The target is Pcc1, a transcription factor from fungi of the Agaricomycotina. Its site is a mostly helical surface that mixes hydrophobic and charged side chains, and the binder is an antibody Fv, with a heavy chain (HC) and a light chain (LC) each numbered sequentially.

Target sequence: MSGWHSVTIKVPFASSKHALIAKQVIDVDRELQPQAVKRELSVDGNNLIASFDTLTVRLARLTVNAFLENVDLVVRTIEGFGEDAEKPPVRSQS

Starting design: VH: QVQLVQSGAEVKKPGASVKVSCKAFGYNFTDSDIHWVRQAPGQGLEWVGWILPYIGFTRYAQKFQGRVTMTRDTSISTAYMELSRLRSDDTAVYYCARSDILIPSVLDSWGQGTMVTVSS VL: DIQMTQSPSSVSASVGDRVTIACQASQYVSDELNWYQQRPGKAPQLLIYKASNLHSGVPSRFSGSGSGTDFTLTINSLQPEDFATYYCQQDKKGRVTFGGGTKLEIK

A model of the two together, with the target as the first chain:
């Protein structure tokens, strides 16, 4: 697409199980600005792959940063539950 | 063999809540997702939501937001679905179904179903 | 949400017939489509996953095809146990939607 910016992020995980957990958690609902941001998530081996197409560099920075924050949250959640398997479940948000 | 065993039938009045359990056998409970699917008499299948037992993450169909809560207890390999503010059109068989985390949302094993009847 | 339309809603056929059931998604779902069989009074059972892969223990007379938005389930040489209701299901973007079902009845 002419004028669009493309970014691809590859995030390695300890296993394909963890990469797939991350994809399931992060691969949520429609984009708030579908006319300006397109995101596709996939898993290849132990890697979570995120492809972004955005109309502006600022949108690329914002969406990539939000994605990486979500990756960090998922990684911390996986590590916490791996060490504290008997802890109560995370509260659901309705 | 993979098996999901659900709690027994429930009869409720409008405005009450119901909590259905789903106990998993024959696999590592945290290596799967648990989906809840309901079927009203004579009708098709309707997805209610999903829980990831490994970390307790949930996602609900928009129709059920605010009325459904899905939880799990990994120590007894059991998932739960609680539906509140029941009304007559919530009368249905409620199924739990699992998917392997490696092939998500492919529901390869189903519980026997729990009939929930809501009537005055 | 992705809407799944199945056709026909019902079909009458005889033992030995070949039957084709269609499923159409309102949006592109690549190959993320599964098929289930539900016999009367029973829970659904997985038949086919990812459009064309037979689940373990499913007879080879069942086959699935399609990608994108248009999918079919084919049953070759119907057997008495095949008279049931069939559902398609998409699983793209972490949300699940079922088709309305196709009831296969004895002619």
């Amino acid at each position: 697409m002419s004028g669009w910016h493309s970014v691809t992020i590859k995030v390695p995980f300890a296993s394909s199980k963890h990469a797939l957990i991350a994809k399931q958690v992060i691969d949520v609902d429609r984009e708030l600005q579908p006319q300006a941001v397109k995101r596709e998530l996939s898993v290849d081996g132990n890697n979570l792959i995120a492809s972004f197409d955005t109309l502006t560099v600022r949108l690329a920075r914002l969406t990539v940063n939000a994605f990486l924050e979500n990756v960090d949250l998922v990684v911390r959640t996986i590590e916490g539950f791996g060490e504290d398997a008997e802890k109560p479940p995370v509260r659901s948000q309705s | 063999q993979v098996q999901l065993v659900q709690s027994g039938a429930e009869v409720k009045k409008p405005g009450a809540s119901v909590k259905v359990s789903c106990k998993a056998f024959g696999y590592n409970f945290t290596d799967s997702d648990i989906h809840w699917v309901r079927q009203a008499p004579g009708q098709g299948l309707e997805w209610v939501g999903w829980i990831l037992p490994y970390i307790g993450f949930t996602r609900y169909a928009q129709k059920f937001q605010g009325r459904v809560t899905m939880t799990r207890d990994t120590s007894i390999s059991t998932a739960y679905m609680e539906l509140s503010r029941l009304r007559s059109d919530d009368t249905a068989v409620y199924y739990c179904a699992r998917s392997d985390i490696l092939i998500p949302s492919v529901l390869d094993s189903w519980g026997q179903g729990t009939m929930v009847t809501v009537s005055s | 949400d992705i809407q799944m339309t199945q056709s026909p809603s019902s079909v009458s056929a005889s033992v030995g017939d070949r039957v084709t059931i269609a499923c159409q998604a309102s949006q592109y779902v690549s190959d993320e489509l599964n098929w289930y069989q539900q016999r009367p009074g029973k829970a659904p059972q997985l038949l086919i996953y990812k459009a064309s892969n037979l689940h373990s223990g499913v007879p080879s007379r069942f086959s699935g095809s399609g990608s994108g938005t248009d999918f079919t389930l084919t049953i070759n040489s119907l057997q008495p146990e095949d008279f049931a209701t069939y559902y398609c299901q998409q699983d793209k973007k972490g949300r699940v939607t079922f088709g309305g079902g196709t009831k296969l009845e004895i002619k």

Every structure and every effect on binding described here is computed, not measured.

The first round makes HC L102D in CDR-H3, where the leucine rests against target Leu20. The mutation is predicted to be beneficial and is kept. Asp102 hardly reaches Leu20, so its contacts do not explain the gain; a polar group may simply suit this position.

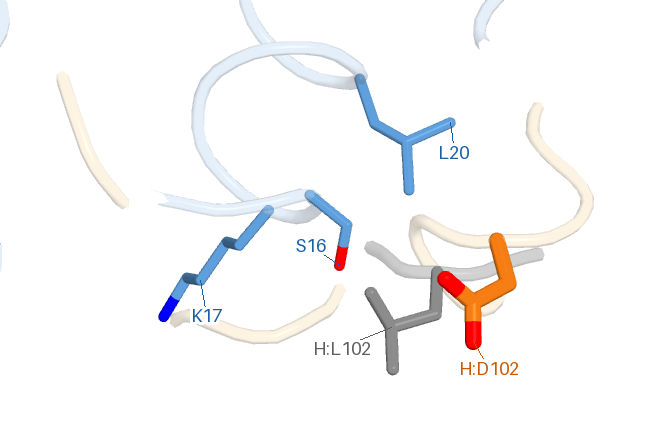
HC L102D beside target Ser16, Lys17 and Leu20, with the old side chain gray, the new one orange and target residues blue. In every panel, a dashed line is a polar contact in that particular model; the description keeps to bonds found in a majority of the models.

Round 2 combines HC I55N and R59F in CDR-H2. Ile55 touches target Thr77 and Ile78, while Arg59 lies against target Val28, near the like charge of Arg30. Predicted binding is greatly reduced, and no reliable complex emerges. Placing a polar amide against Ile78 is a plausible cause, but the mutations are not separated here.

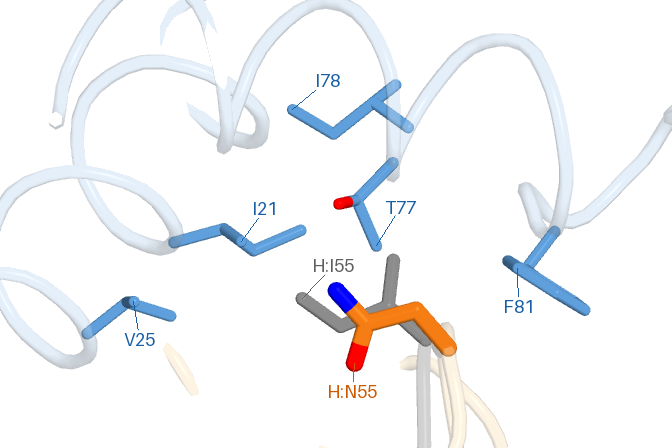
HC I55N, overlaid on the earlier pose, with target Ile21, Val25, Thr77, Ile78 and Phe81.

Round 3 tries HC R59G, removing the side chain that meets target Val28. The calculation disfavors it. Glycine makes no lasting contact, suggesting that covering Val28 matters more than relieving repulsion from target Arg30.

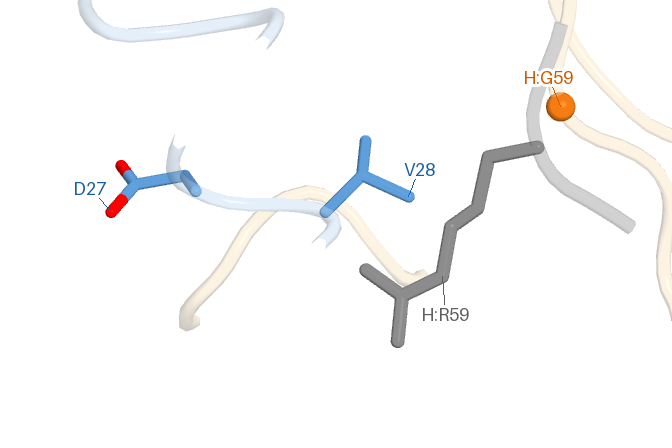
HC R59G with target Asp27 and Val28.

In round 4, HC F57W enlarges a CDR-H2 ring that spans target Val25 and Val28. The variant is a poorer predicted binder. Tryptophan keeps only Val25 and the pose shifts, as though the larger ring does not fit across both valines.

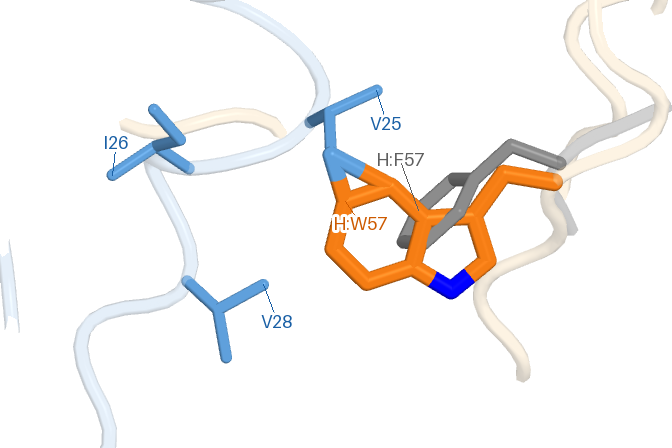
HC F57W with target Val25, Ile26 and Val28.

Round 5 puts a smaller side chain against the same two valines with HC F57L. This is predicted to weaken binding. Leucine is hydrophobic but touches only Val25, probably lacking the breadth of the phenyl ring.

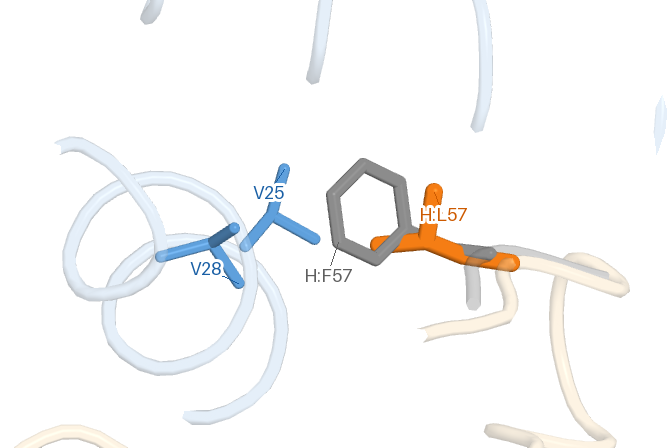
HC F57L with target Val25 and Val28.

Round 6 makes HC Y54N. This CDR-H2 tyrosine contacts target Lys17, His18, Ile21, Ile78 and Gly82, and hydrogen-bonds to His18. The mutation is predicted to be strongly deleterious, leaving the binder without a dependable placement. Asparagine can form hydrogen bonds, but is presumably too small to replace a ring that bridges two helical segments.

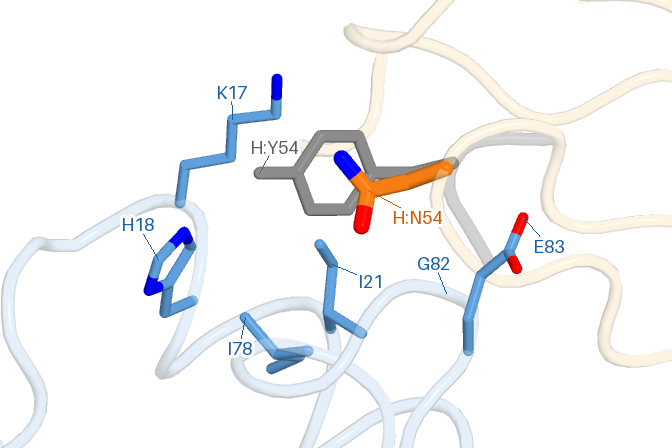
HC Y54N with target Lys17, His18, Ile21, Ile78 and Gly82.

In round 7, HC D31E lengthens the CDR-H1 acid that forms a salt bridge with target Lys17. Predicted binding is reduced. Glutamate still touches the lysine but loses the salt bridge, likely because the extra methylene misplaces the carboxylate.

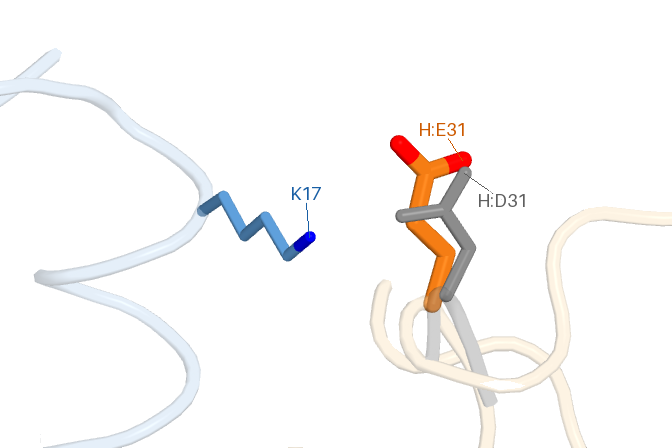
HC D31E with target Lys17.

Round 8 introduces HC I55Y, where isoleucine sits against target Thr77 and Ile78. The calculation strongly disfavors it and yields no trustworthy pose. The inference is that this patch suits a compact aliphatic group better than a long ring with a polar tip.

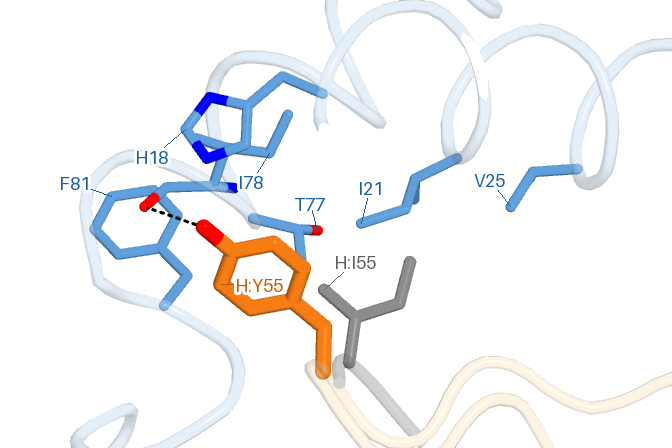
HC I55Y with target Ile21, Val25, Thr77, Ile78 and Phe81.

Round 9 applies HC L52S to a CDR-H2 leucine that contacts target Ile21. The change is predicted to be deleterious. Serine has no persistent contact with the target, and probably leaves Ile21 less well covered.

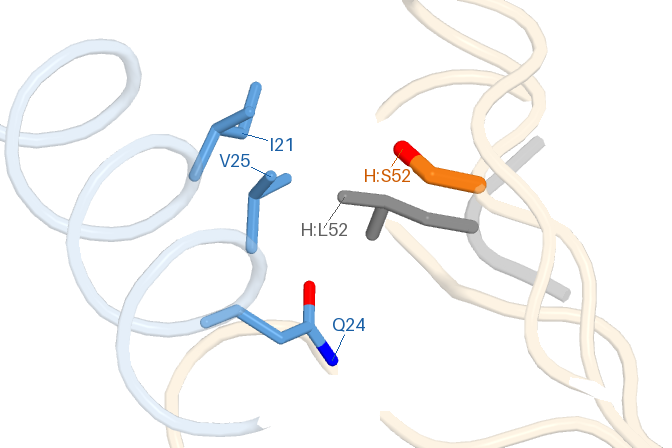
HC L52S with target Ile21, Gln24 and Val25.

Round 10 exchanges that same partner of Ile21 for its isomer, in HC L52I. Predicted binding is improved, and the best design so far now carries L52I and L102D. Isoleucine touches both target Ile21 and Gln24, and in the shifted pose HC Thr30 gains a backbone hydrogen bond to target Lys17. Branching nearer the backbone may seat the loop more snugly on the helix.

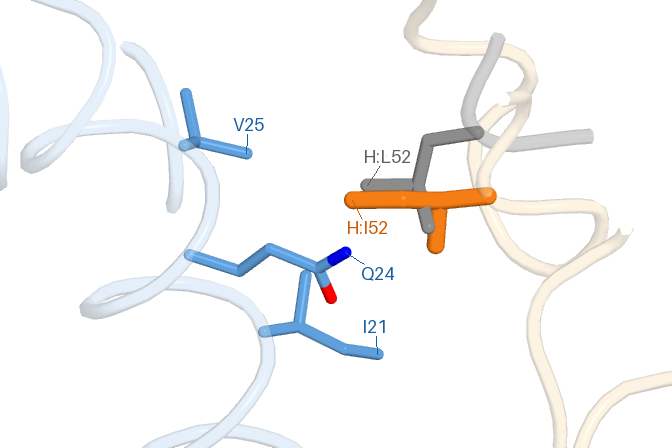
HC L52I with target Ile21, Gln24 and Val25.

Round 11 pairs HC F57K with HC V106G. Phe57 covers target Val25 and Val28, whereas Val106, in CDR-H3, has no regular target contact. The result is a much poorer predicted binder. Lys57 retains only Val25, HC Trp50 loses Val28, and HC Ile101 loses target Leu20. A charged side chain probably suits the valines badly, although either mutation could contribute.

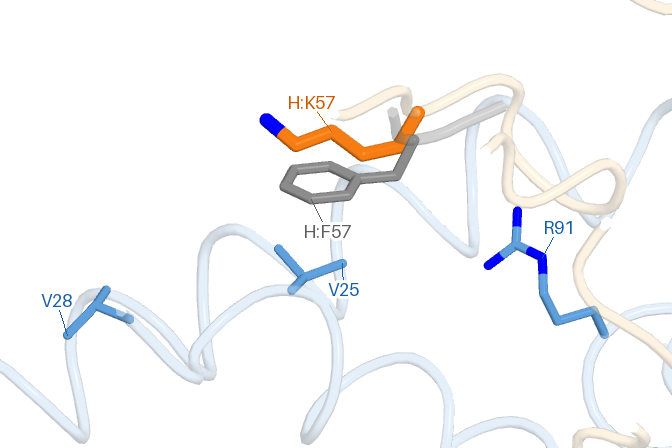
HC F57K with target Val25, Val28 and Arg91.

Round 12 tests HC V106G alone, changing only the residue that stands apart from the target. Predicted binding is reduced, though less than with the pair, implying that F57K adds a cost of its own. Gly106 also makes no lasting contact, but the pose shifts: HC Tyr54 reaches target Ala85 and Glu86, while HC Trp50 leaves Val28. The valine may support the conformation of CDR-H3.

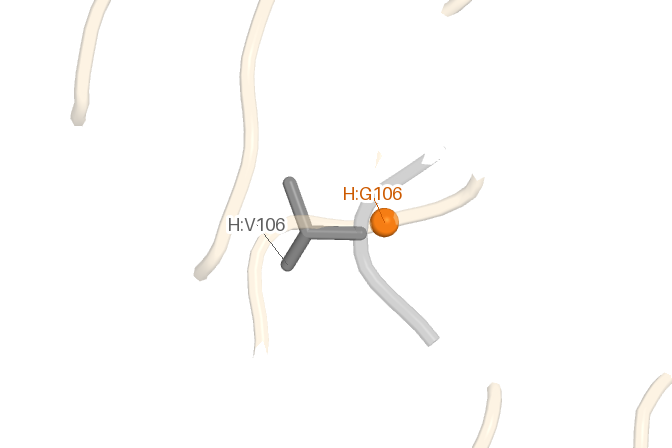
HC V106G, with no target residue close enough to draw.

Round 13 repeats HC F57L, now alongside Ile52, again replacing the ring over target Val25 and Val28. It is predicted to weaken binding greatly. Leucine touches target Val25 and Thr77, but neither it nor HC Trp50 holds Val28. This double loss may explain why the penalty is larger than in round 5.

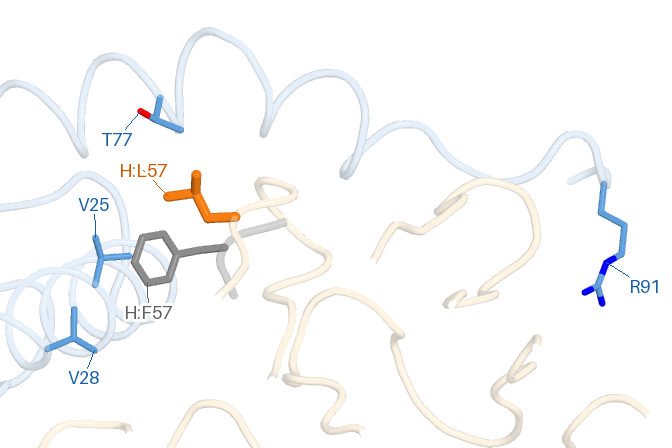
HC F57L with target Val25, Val28, Thr77 and Arg91.

Round 14 combines HC I52L and Y54F. Ile52 contacts target Ile21 and Gln24; Tyr54 contacts target Lys17, His18 and Ile21, with a hydrogen bond to His18. The pair is disfavored by the calculation. Leu52 keeps only Gln24, while Phe54 adds target Ile78 and Gly82 but lacks the hydrogen bond. Undoing L52I could itself account for the decline, so the value of the hydroxyl remains uncertain.

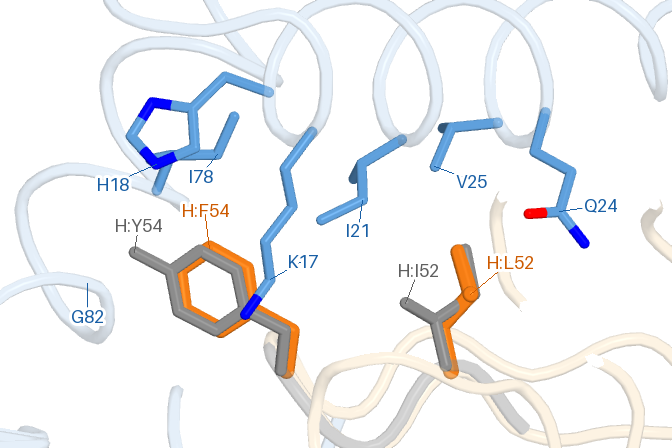
HC Y54F and I52L with target Lys17, His18, Ile21, Gln24, Ile78 and Gly82.

In round 15, HC W50Y replaces a CDR-H2 indole lying on target Gln24 and Val28. The mutation is predicted to be neutral and is not kept. Tyrosine only grazes Gln24, but the pose shifts, bringing HC Thr74 against target Ala85 and LC Lys93 into a salt bridge with target Asp27. These gains may offset the lost packing.

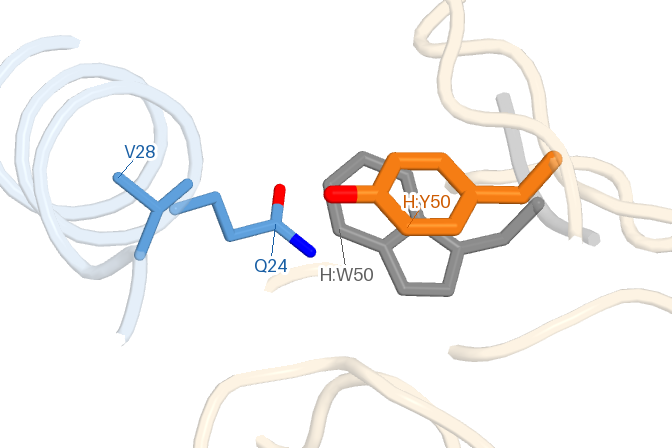
HC W50Y with target Gln24 and Val28.

Round 16 makes HC T30I and F57V. Thr30, in CDR-H1, hydrogen-bonds to target Lys17, and Phe57 spans target Val25 and Val28. Predicted binding is reduced. In a shifted pose, Ile30 trades Lys17 for target Ala85 and Glu86, and Val57 reaches only Val25. Either loss could be responsible.

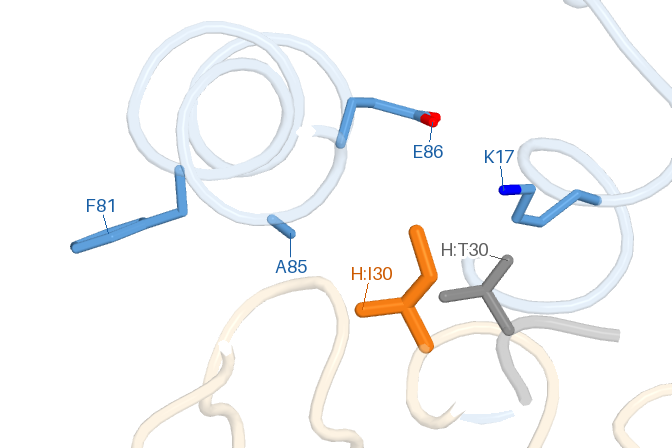
HC T30I with target Lys17, Phe81, Ala85 and Glu86.

Round 17 tries HC D102Y, where aspartate just brushes target Leu20. Predicted binding is essentially unchanged, and the aspartate stays. Tyrosine lies against Leu20, but HC Ile101 loses its own contact there, so one interaction seems to replace another.

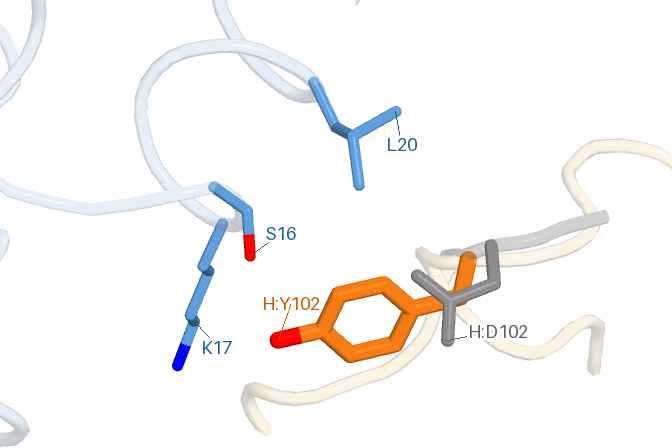
HC D102Y with target Ser16, Lys17 and Leu20.

Round 18 joins HC R59F and D102Q, at the arginine touching target Val28 and the aspartate skimming target Leu20. The pair is predicted to strengthen binding and is kept. Phe59 holds Val28, Gln102 rests on Leu20, and LC Arg95 gains a hydrogen bond to the backbone of Val28. A nonpolar ring plausibly suits the valine, and glutamine offers reach while remaining polar, but neither can be credited alone. That Phe59 is tolerated here points to I55N as the likelier problem in round 2.

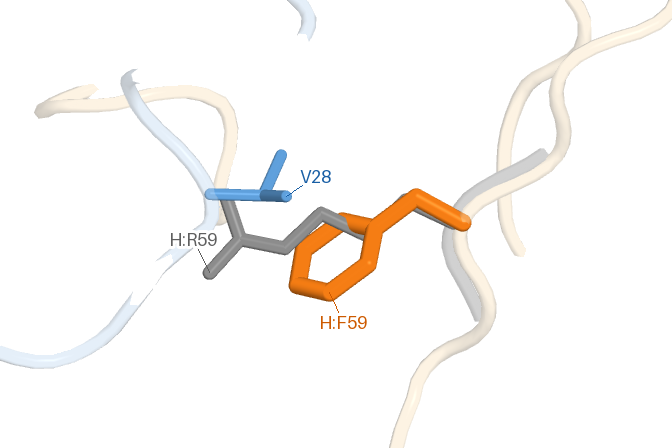
HC R59F with target Val28.

This variant is the best overall. It differs from the start by HC L52I, R59F and L102Q, and is a far better predicted binder, with a confidently modelled interface.

Final design: VH: QVQLVQSGAEVKKPGASVKVSCKAFGYNFTDSDIHWVRQAPGQGLEWVGWIIPYIGFTFYAQKFQGRVTMTRDTSISTAYMELSRLRSDDTAVYYCARSDIQIPSVLDSWGQGTMVTVSS VL: DIQMTQSPSSVSASVGDRVTIACQASQYVSDELNWYQQRPGKAPQLLIYKASNLHSGVPSRFSGSGSGTDFTLTINSLQPEDFATYYCQQDKKGRVTFGGGTKLEIK

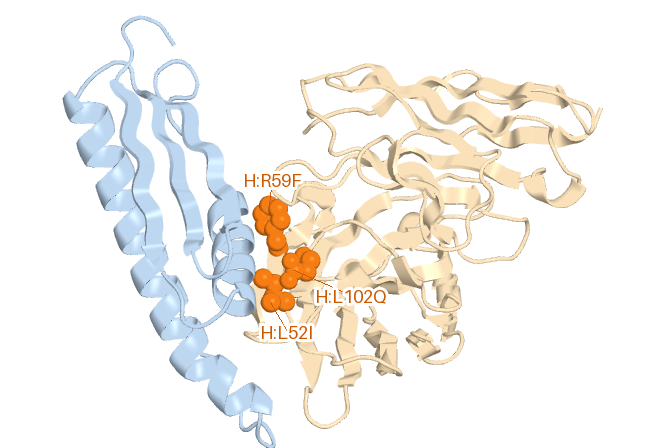
The whole final complex, with the target pale blue, the binder pale orange and side chains that differ from the start as orange spheres.

The predictions favor a binder whose CDR-H2 lays closely fitted hydrophobic side chains over target Ile21, Val25, Val28 and Ile78. On the HC, that means isoleucine at 52 and 55, tyrosine at 54, and phenylalanine at 57 to span both valines. Position 50 accepts tryptophan or tyrosine, and 59 does better with a side chain that covers Val28; the best combination has phenylalanine there and glutamine at 102. Around this core, HC Thr30 and Asp31 engage target Lys17, while LC Lys93 and Arg95 hydrogen-bond to the target backbone.

The calculations disfavor small or polar replacements in that hydrophobic core, larger rings at HC 55 or 57, a longer acid at HC 31, and glycine at HC 106, even though that position lies off the interface. Shape appears to count as much as chemical class, since exchanges as modest as leucine to isoleucine or aspartate to glutamate alter predicted binding.